User: How can a small helical binder grip a site where exposed tyrosine rings, which invite nonpolar packing, lie beside charged arginines and a lysine? The target is a DUF4369 domain-containing protein from Hymenobacter.

Target: MHKFLLACLTLLLPQLLQAQNLFESFKPGTYYLADSRRVHYEGQLKVHSNELVVKDNQGKVTRFKPEEVYYIKLADRTRFLPSAGFLLSGKQINSSLVEVLDSGSVMLMRYEHVTTMAPMMGASGNMVSYGGRSAQSVYLLQLADASEPTALPSAGMASSKKFREALAPYVGARPDLVQLLADKRISTNNLADFIHALNTGQPFVTATAETSTF

Starting minibinder: QSPLALLLGESPEQQLPVFRSYRRFRRALFAERRERGEDPDEEEAEAEAEDEAEEEELLRAVRQ

The two are predicted to dock like this:
């Protein structure tokens, strides 16, 4: 019983494969299934890119594939939906659950690319270090008329040229947003606010502190 | 007002692109099943009719 409370309190401590379990703790939320979209389901949820895991109030665990899910809203307001496939560094990623960061003329989503490199723990040190911090966010953009989302290049903390060039087609005739890109003011830390300004027609508002809590 | 809109706690303007994304996902699934040699035509037609009706309702609500 105290293990659940201790696990919540230790979320700040990264560890090898056990640190992955911090992102795998169940969180309260609601979900909607593809064949029953108007039925409100509640449970303790774990959202992985390849499945939704639900624990009910009796402790029974049920797993849903992305194609069985319509929509997911966690109590912390995190939202997920199934996404069509996309290319990631030349590899086709098939249907998956992705986080919705903003919606509108441009959909902004986040795909969690989890690498389970546990087999490398005994072979060499390079892939073992990867196991403790194997989750990597990939940001996806999709226009309303596009059949598939497009993965953005990795930007790191600094705005890279490839990242800005990938974003540029989406800002259209918004000279304020074009200037922000040219000035290297947009990174993954404020990307959601940038796309929100695009989707709503509102001016971009700098809210850089929010990225540390999501 | 759409019951789906109330269920999700979002405005029609916010929901329309989400629902369109879901429709694209469903179409991709049927296309994949067809490439595997399955015959999903009846299921796909039923899904498309249902989804088109839902999208039309959302679109009407956006234009209000």
């Amino acid at each position: 019983m105290h293990k659940f409370l201790l696990a919540c309190l230790t979320l700040l401590l990264p560890q090898l494969l056990q640190a992955q379990n911090l992102f795998e703790s169940f969180k309260p939320g609601t979900y909607y299934l593809a064949d029953s979209r108007r039925v409100h389901y509640e449970g303790q949820l774990k959202v992985h890119s390849n499945e939704l895991v639900v624990k009910d109030n009796q402790g029974k665990v049920t797993r849903f594939k992305p194609e069985e899910v319509y929509y997911i809203k966690l109590a912390d307001r995190t939202r997920f939906l199934p996404s069509a496939g996309f290319l990631l560094s030349g590899k086709q990623i098939n249907s998956s659950l992705v986080e919705v960061l903003d919606s509108g003329s441009v959909m902004l989503m986040r795909y969690e690319h989890v690498t389970t490199m546990a087999p490398m723990m005994g072979a060499s040190g390079n892939m073992v270090s990867y196991g403790g911090r194997s989750a990597q966010s990939v940001y996806l953009l999709q226009l309303a008329d596009a059949s598939e989302p497009t993965a953005l290049p990795s930007a790191g903390m600094a705005s890279s040229k490839k990242f800005r060039e990938a974003l540029a087609p989406y800002v259209g005739a918004r000279p304020d947003l074009v200037q922000l890109l040219a000035d290297k003011r947009i990174s993954t830390n404020n990307l959601a606010d940038f796309i929100h300004a695009l989707n709503t027609g509102q001016p971009f508002v700098t809210a850089t502190a929010e990225t540390s809590t999501f | 007002q759409s019951p789906l809109a109330l269920l999700l706690g979002e405005s029609p303007e916010q929901q329309l692109p989400v629902f369109r994304s879901y429709r694209r996902f469903r179409r991709a699934l049927f296309a994949e099943r067809r490439e595997r040699g399955e015959d999903p035509d009846e299921e796909e037609a039923e899904a498309e009719a249902e989804d088109e009706a839902e999208e039309e309702e959302l679109l009407r609500a956006v234009r209000q």

Model: It has to cover the rings while leaving the charges with water or a polar partner. All the structures and binding effects here come from computation, not measurement. At the start, binder helices 1 and 2 lie across target Y32, Y70 and Y71, while helix 3 offers acids to target R37 and R38. Each mutant is built on, and compared with, the best design so far, called the reference.

User: What does F25->W + E54->D do?

Model: Predicted binding is much weaker. In helix 2, the larger ring keeps most of its neighbors but trades target S95 for A84. Binder D54, in helix 3, pairs with both arginines, yet the pose shifts and helix 1 loses its hydrogen bond to target Y32.

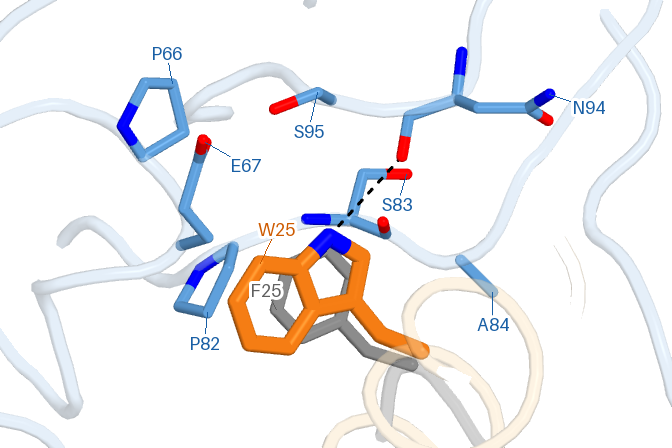
F25->W near target P66, E67, P82 and S83, with the old side chain gray, the new one orange and target residues blue. Throughout, dashed lines are the polar contacts of just the one model drawn; the discussion ignores those that don't recur across predictions.

User: And L4->E + F25->W + E54->Q?

Model: This mutant is far less likely to bind, by the model. The tryptophan leaves target P82 and S83 for A34. Binder E4 exchanges packing against target Y70 for a salt bridge to R37, and the glutamine cannot keep the bridge to target R38. Both mutants carry tryptophan, suggesting excess bulk, though neither isolates it.

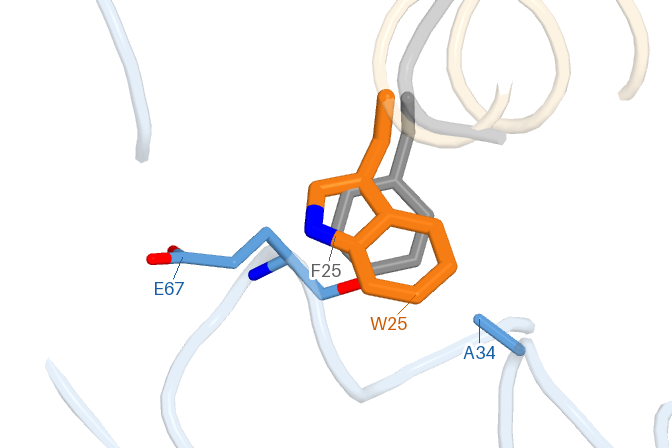
F25->W beside target A34 and E67, with the old binder laid onto the new pose.

User: What about F19->H?

Model: Predicted binding is stronger, making this the reference. The histidine, in helix 2, still rests against target Y70 and now hydrogen-bonds to it. A ring with polar nitrogens probably suits tyrosine, which is itself both aromatic and polar.

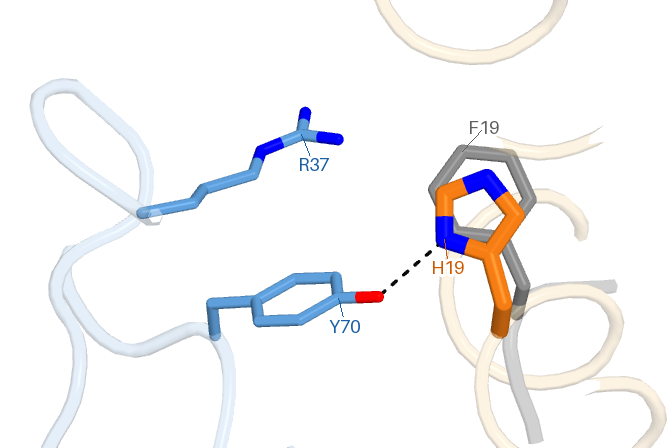
F19->H beside target R37 and Y70.

User: How does Y22->F + E54->I fare?

Model: It is more likely to bind, by the model, and both replacements carry forward. Without its hydroxyl, the helix 2 ring keeps target R37, Y70 and P82 and adds A34. The isoleucine gives up the salt bridge to target R38 and only grazes the surface. That bridge seems dispensable, but neither replacement can take sole credit.

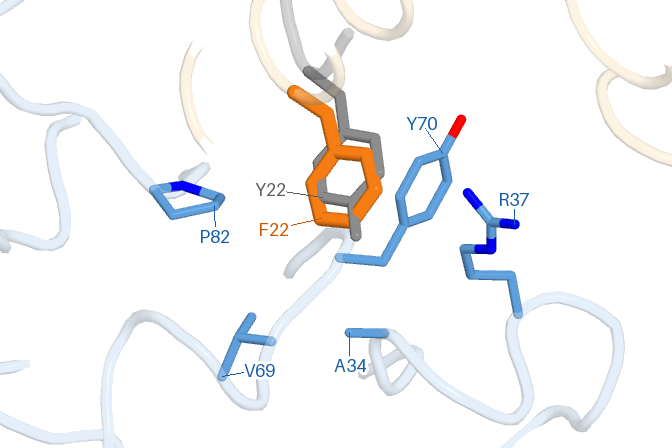
Y22->F among target A34, R37, Y70 and P82.

User: What happens with L8->Y + E50->Q?

Model: Predicted binding weakens. In helix 1, leucine nestles against target Y32 and Y71, whereas tyrosine meets only K73. In helix 3, the neutral glutamine forfeits a salt bridge to target R37. Either loss could be responsible.

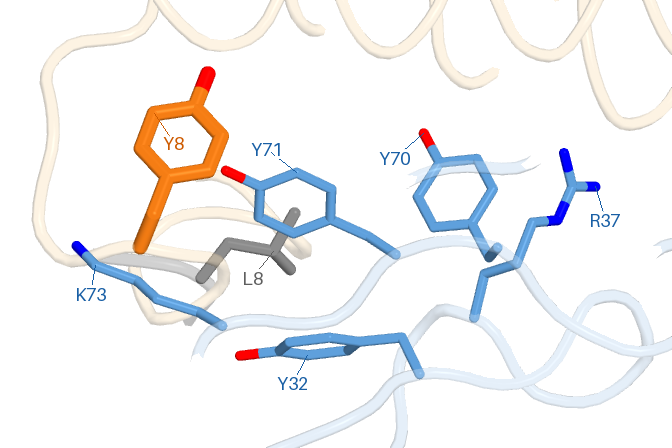
L8->Y near target Y32, Y71 and K73.

User: And L4->P + P17->F?

Model: Predicted binding is about the same, so the reference stays. The phenylalanine, in helix 2, reaches nonpolar target L81 and V100, but the new proline in helix 1 lacks leucine's contact with target Y70. Gain and loss may cancel.

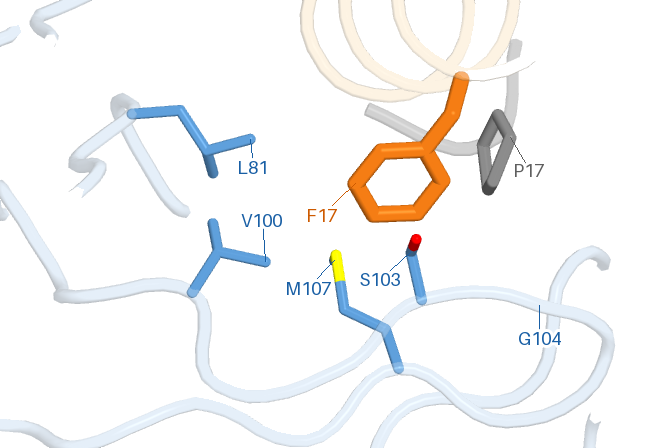
P17->F near target L81, V100, S103 and M107.

User: What comes of P3->E + L8->Y + G9->W?

Model: By the model, this mutant is less likely to bind. Binder position 3 remains peripheral, and the new tyrosine finds no stable partner. The loop tryptophan takes over target Y32 and Y71 but lacks glycine's backbone hydrogen bond to K73. Covering those rings from a neighboring position apparently does not compensate.

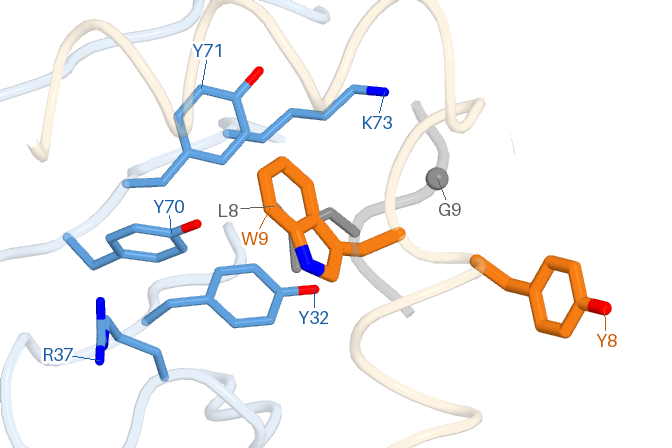
G9->W + L8->Y near target Y32, Y70, Y71 and K73.

User: How about F22->L + D51->L?

Model: Predicted binding is far weaker. Binder L22 keeps target Y70 and P82 but loses A34 and R37, and the pose shifts. In helix 3, binder L51 leans on target R37 without the charge that lets aspartate form a salt bridge. The two effects cannot be separated here.

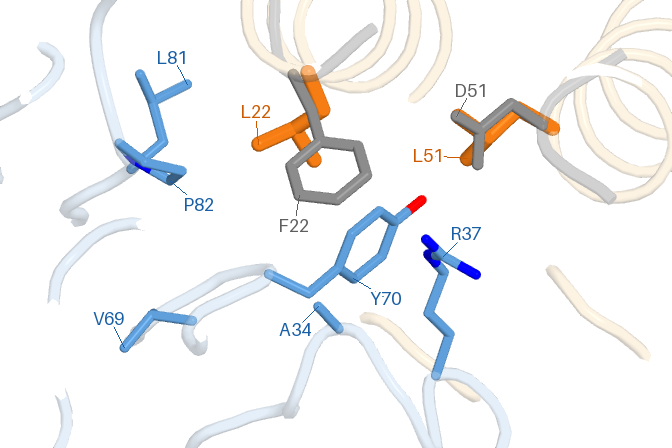
F22->L + D51->L near target A34, R37, Y70 and P82.

User: What does D51->F do alone?

Model: It makes the design much less likely to bind, by the model. Packing again substitutes for the salt bridge to target R37, and helix 1 contacts rearrange. Since both nonpolar replacements here accompany large setbacks, the negative charge is probably what counts.

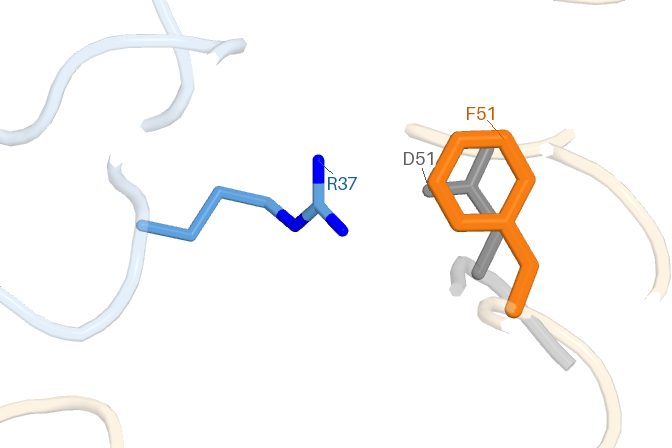
D51->F beside target R37.

User: And Q14->E?

Model: Predicted binding is essentially unchanged, and the replacement is not kept. This helix 2 position hydrogen-bonds to target S103 through its backbone, which either residue can supply.

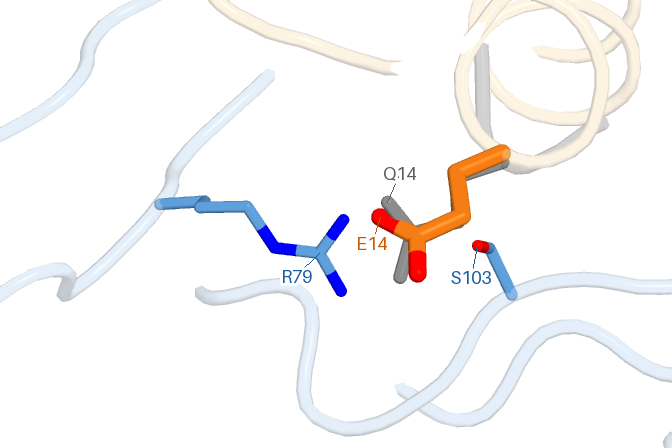
Q14->E near target R79 and S103.

User: What about L7->A + I54->L?

Model: The result is weaker predicted binding. Alanine preserves the helix 1 backbone hydrogen bond to target Y32 but loses leucine's packing against Y32, R38 and H40. Binder position 54 only brushes the target either way, so the shortened side chain is the likelier cause.

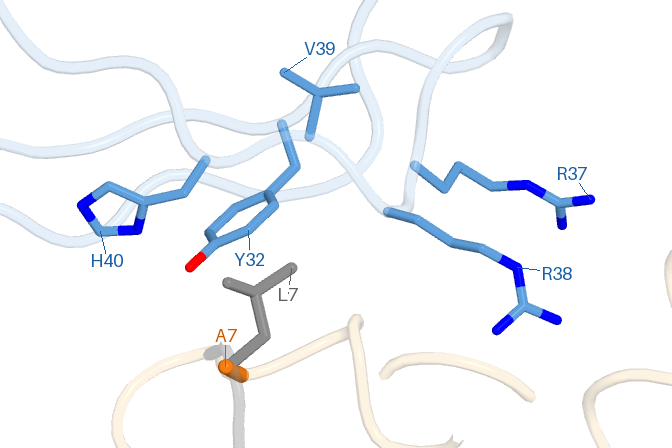
L7->A near target Y32, R38 and H40.

User: How does E10->R + V18->I turn out?

Model: It is about as likely to bind, by the model, and the reference stands. The pose, however, is different. The loop arginine pairs with target E148, where glutamate pairs with K73, and helix 2 position 18 moves from target Y71 and L81 to Q92 and E148. This says little about tolerance in the original pose.

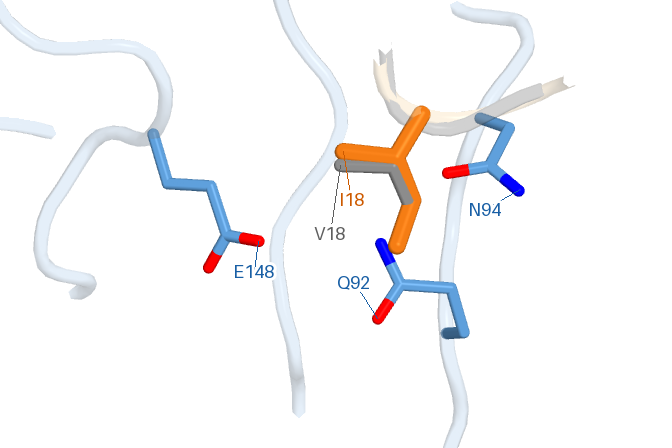
V18->I near target Q92, N94 and E148, with the old binder laid onto the new pose.

User: What happens with L8->M + Q15->F + R26->L?

Model: Predicted binding is stronger, and this mutant becomes the reference. Flexible methionine keeps target Y32 and Y71 and adds Y70. In helix 2, phenylalanine settles against target Y70 and Y71, which glutamine hardly reaches. Removing binder R26 sacrifices a salt bridge to target D35 but takes a positive charge away from target R37. Fuller packing and reduced repulsion may both contribute.

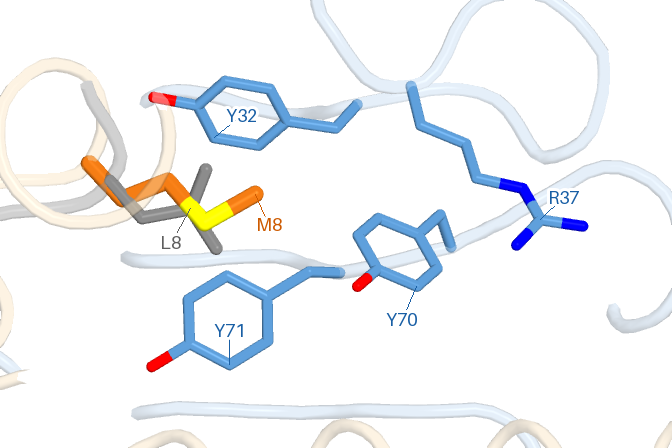
L8->M among target Y32, Y70 and Y71.

User: And M8->K + P17->A?

Model: Predicted binding becomes much weaker. Alanine retains proline's contacts with target S103 and G104, while lysine loses all three target tyrosines and merely skims K73. The likely problem is a positive charge placed in a nonpolar contact beside another lysine.

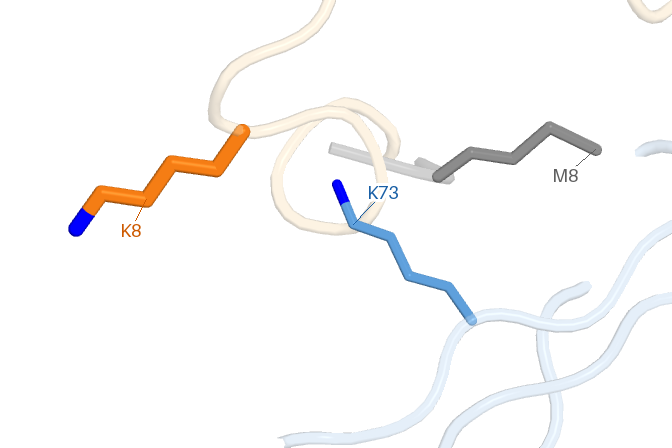
M8->K near target K73, with the old binder laid onto the new pose.

User: What does F25->P do?

Model: The model makes it far less likely to bind. Of phenylalanine's target partners, E67, P82, S83 and A84, proline keeps only A84. Binder R24 and L29 also lose contacts, perhaps because proline, lacking an amide hydrogen, disturbs helix 2.

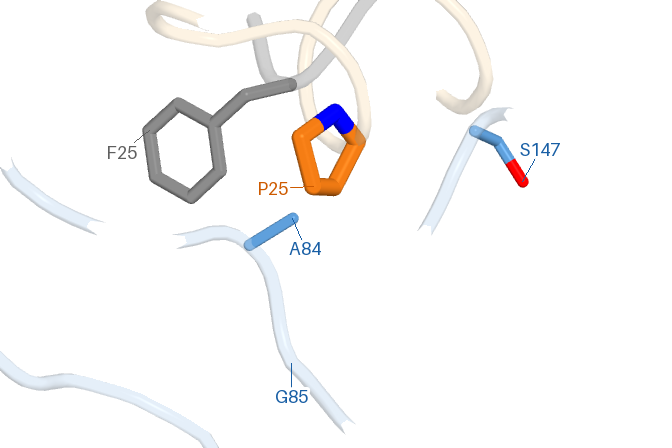
F25->P near target A84, G85 and S147, with the old binder laid onto the new pose.

User: How about L7->M + F22->H?

Model: Predicted binding holds level, and neither replacement is kept. Methionine covers target Y32, R38 and H40 as leucine does, though the backbone hydrogen bond goes. Histidine keeps target Y70 and P82, exchanging R37 packing for a hydrogen bond to the V69 backbone. Similar shapes seem to do similar work.

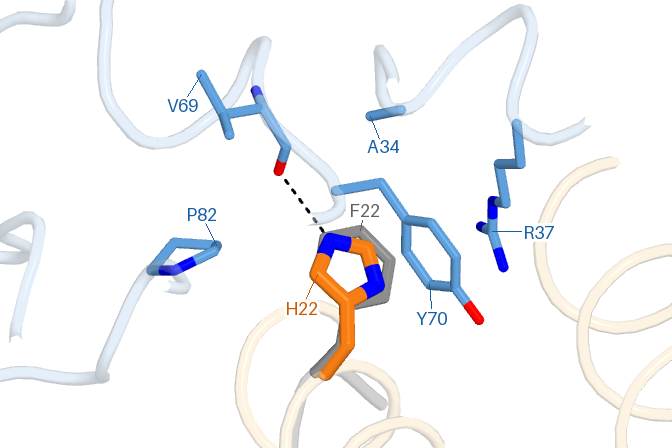
F22->H near target R37, V69, Y70 and P82.

User: Which design is best overall?

Model: The one carrying L8->M + Q15->F + F19->H + Y22->F + R26->L + E54->I. Its predicted binding is much stronger than the starting design's, and its interface is modelled with confidence.

Final design: QSPLALLMGESPEQFLPVHRSFRRFLRALFAERRERGEDPDEEEAEAEAEDEAIEEELLRAVRQ

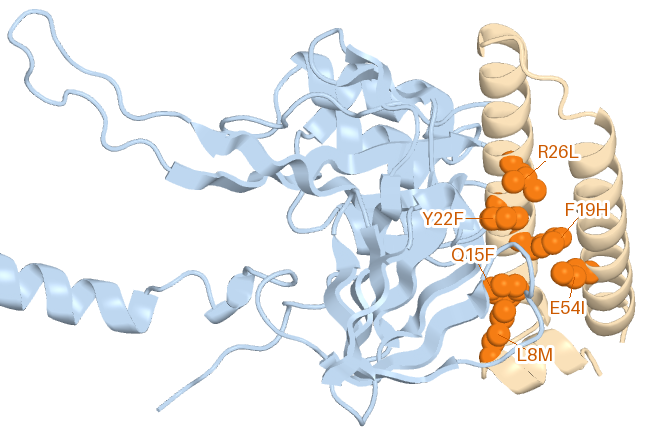
The final complex, with the target pale blue, the binder pale orange and side chains that differ from the start as orange spheres.

User: So what does this target want from a binder?

Model: The predictions favor nonpolar cover for target Y32, Y70 and Y71, from leucine or methionine at binder positions 7 and 8 and possibly phenylalanine at 15, plus a hydrogen-bonding histidine at 19. Around target P82, they favor a compact ring at binder 22 and phenylalanine at 25. Binder D51 appears to be the key partner for target R37, whereas position 54 needs no acid.

They disfavor proline at binder 25 and a nonpolar residue at 51. Less certainly, because these come in combined mutants, they also argue against tryptophan at 25, alanine at 7, and tyrosine or lysine at 8.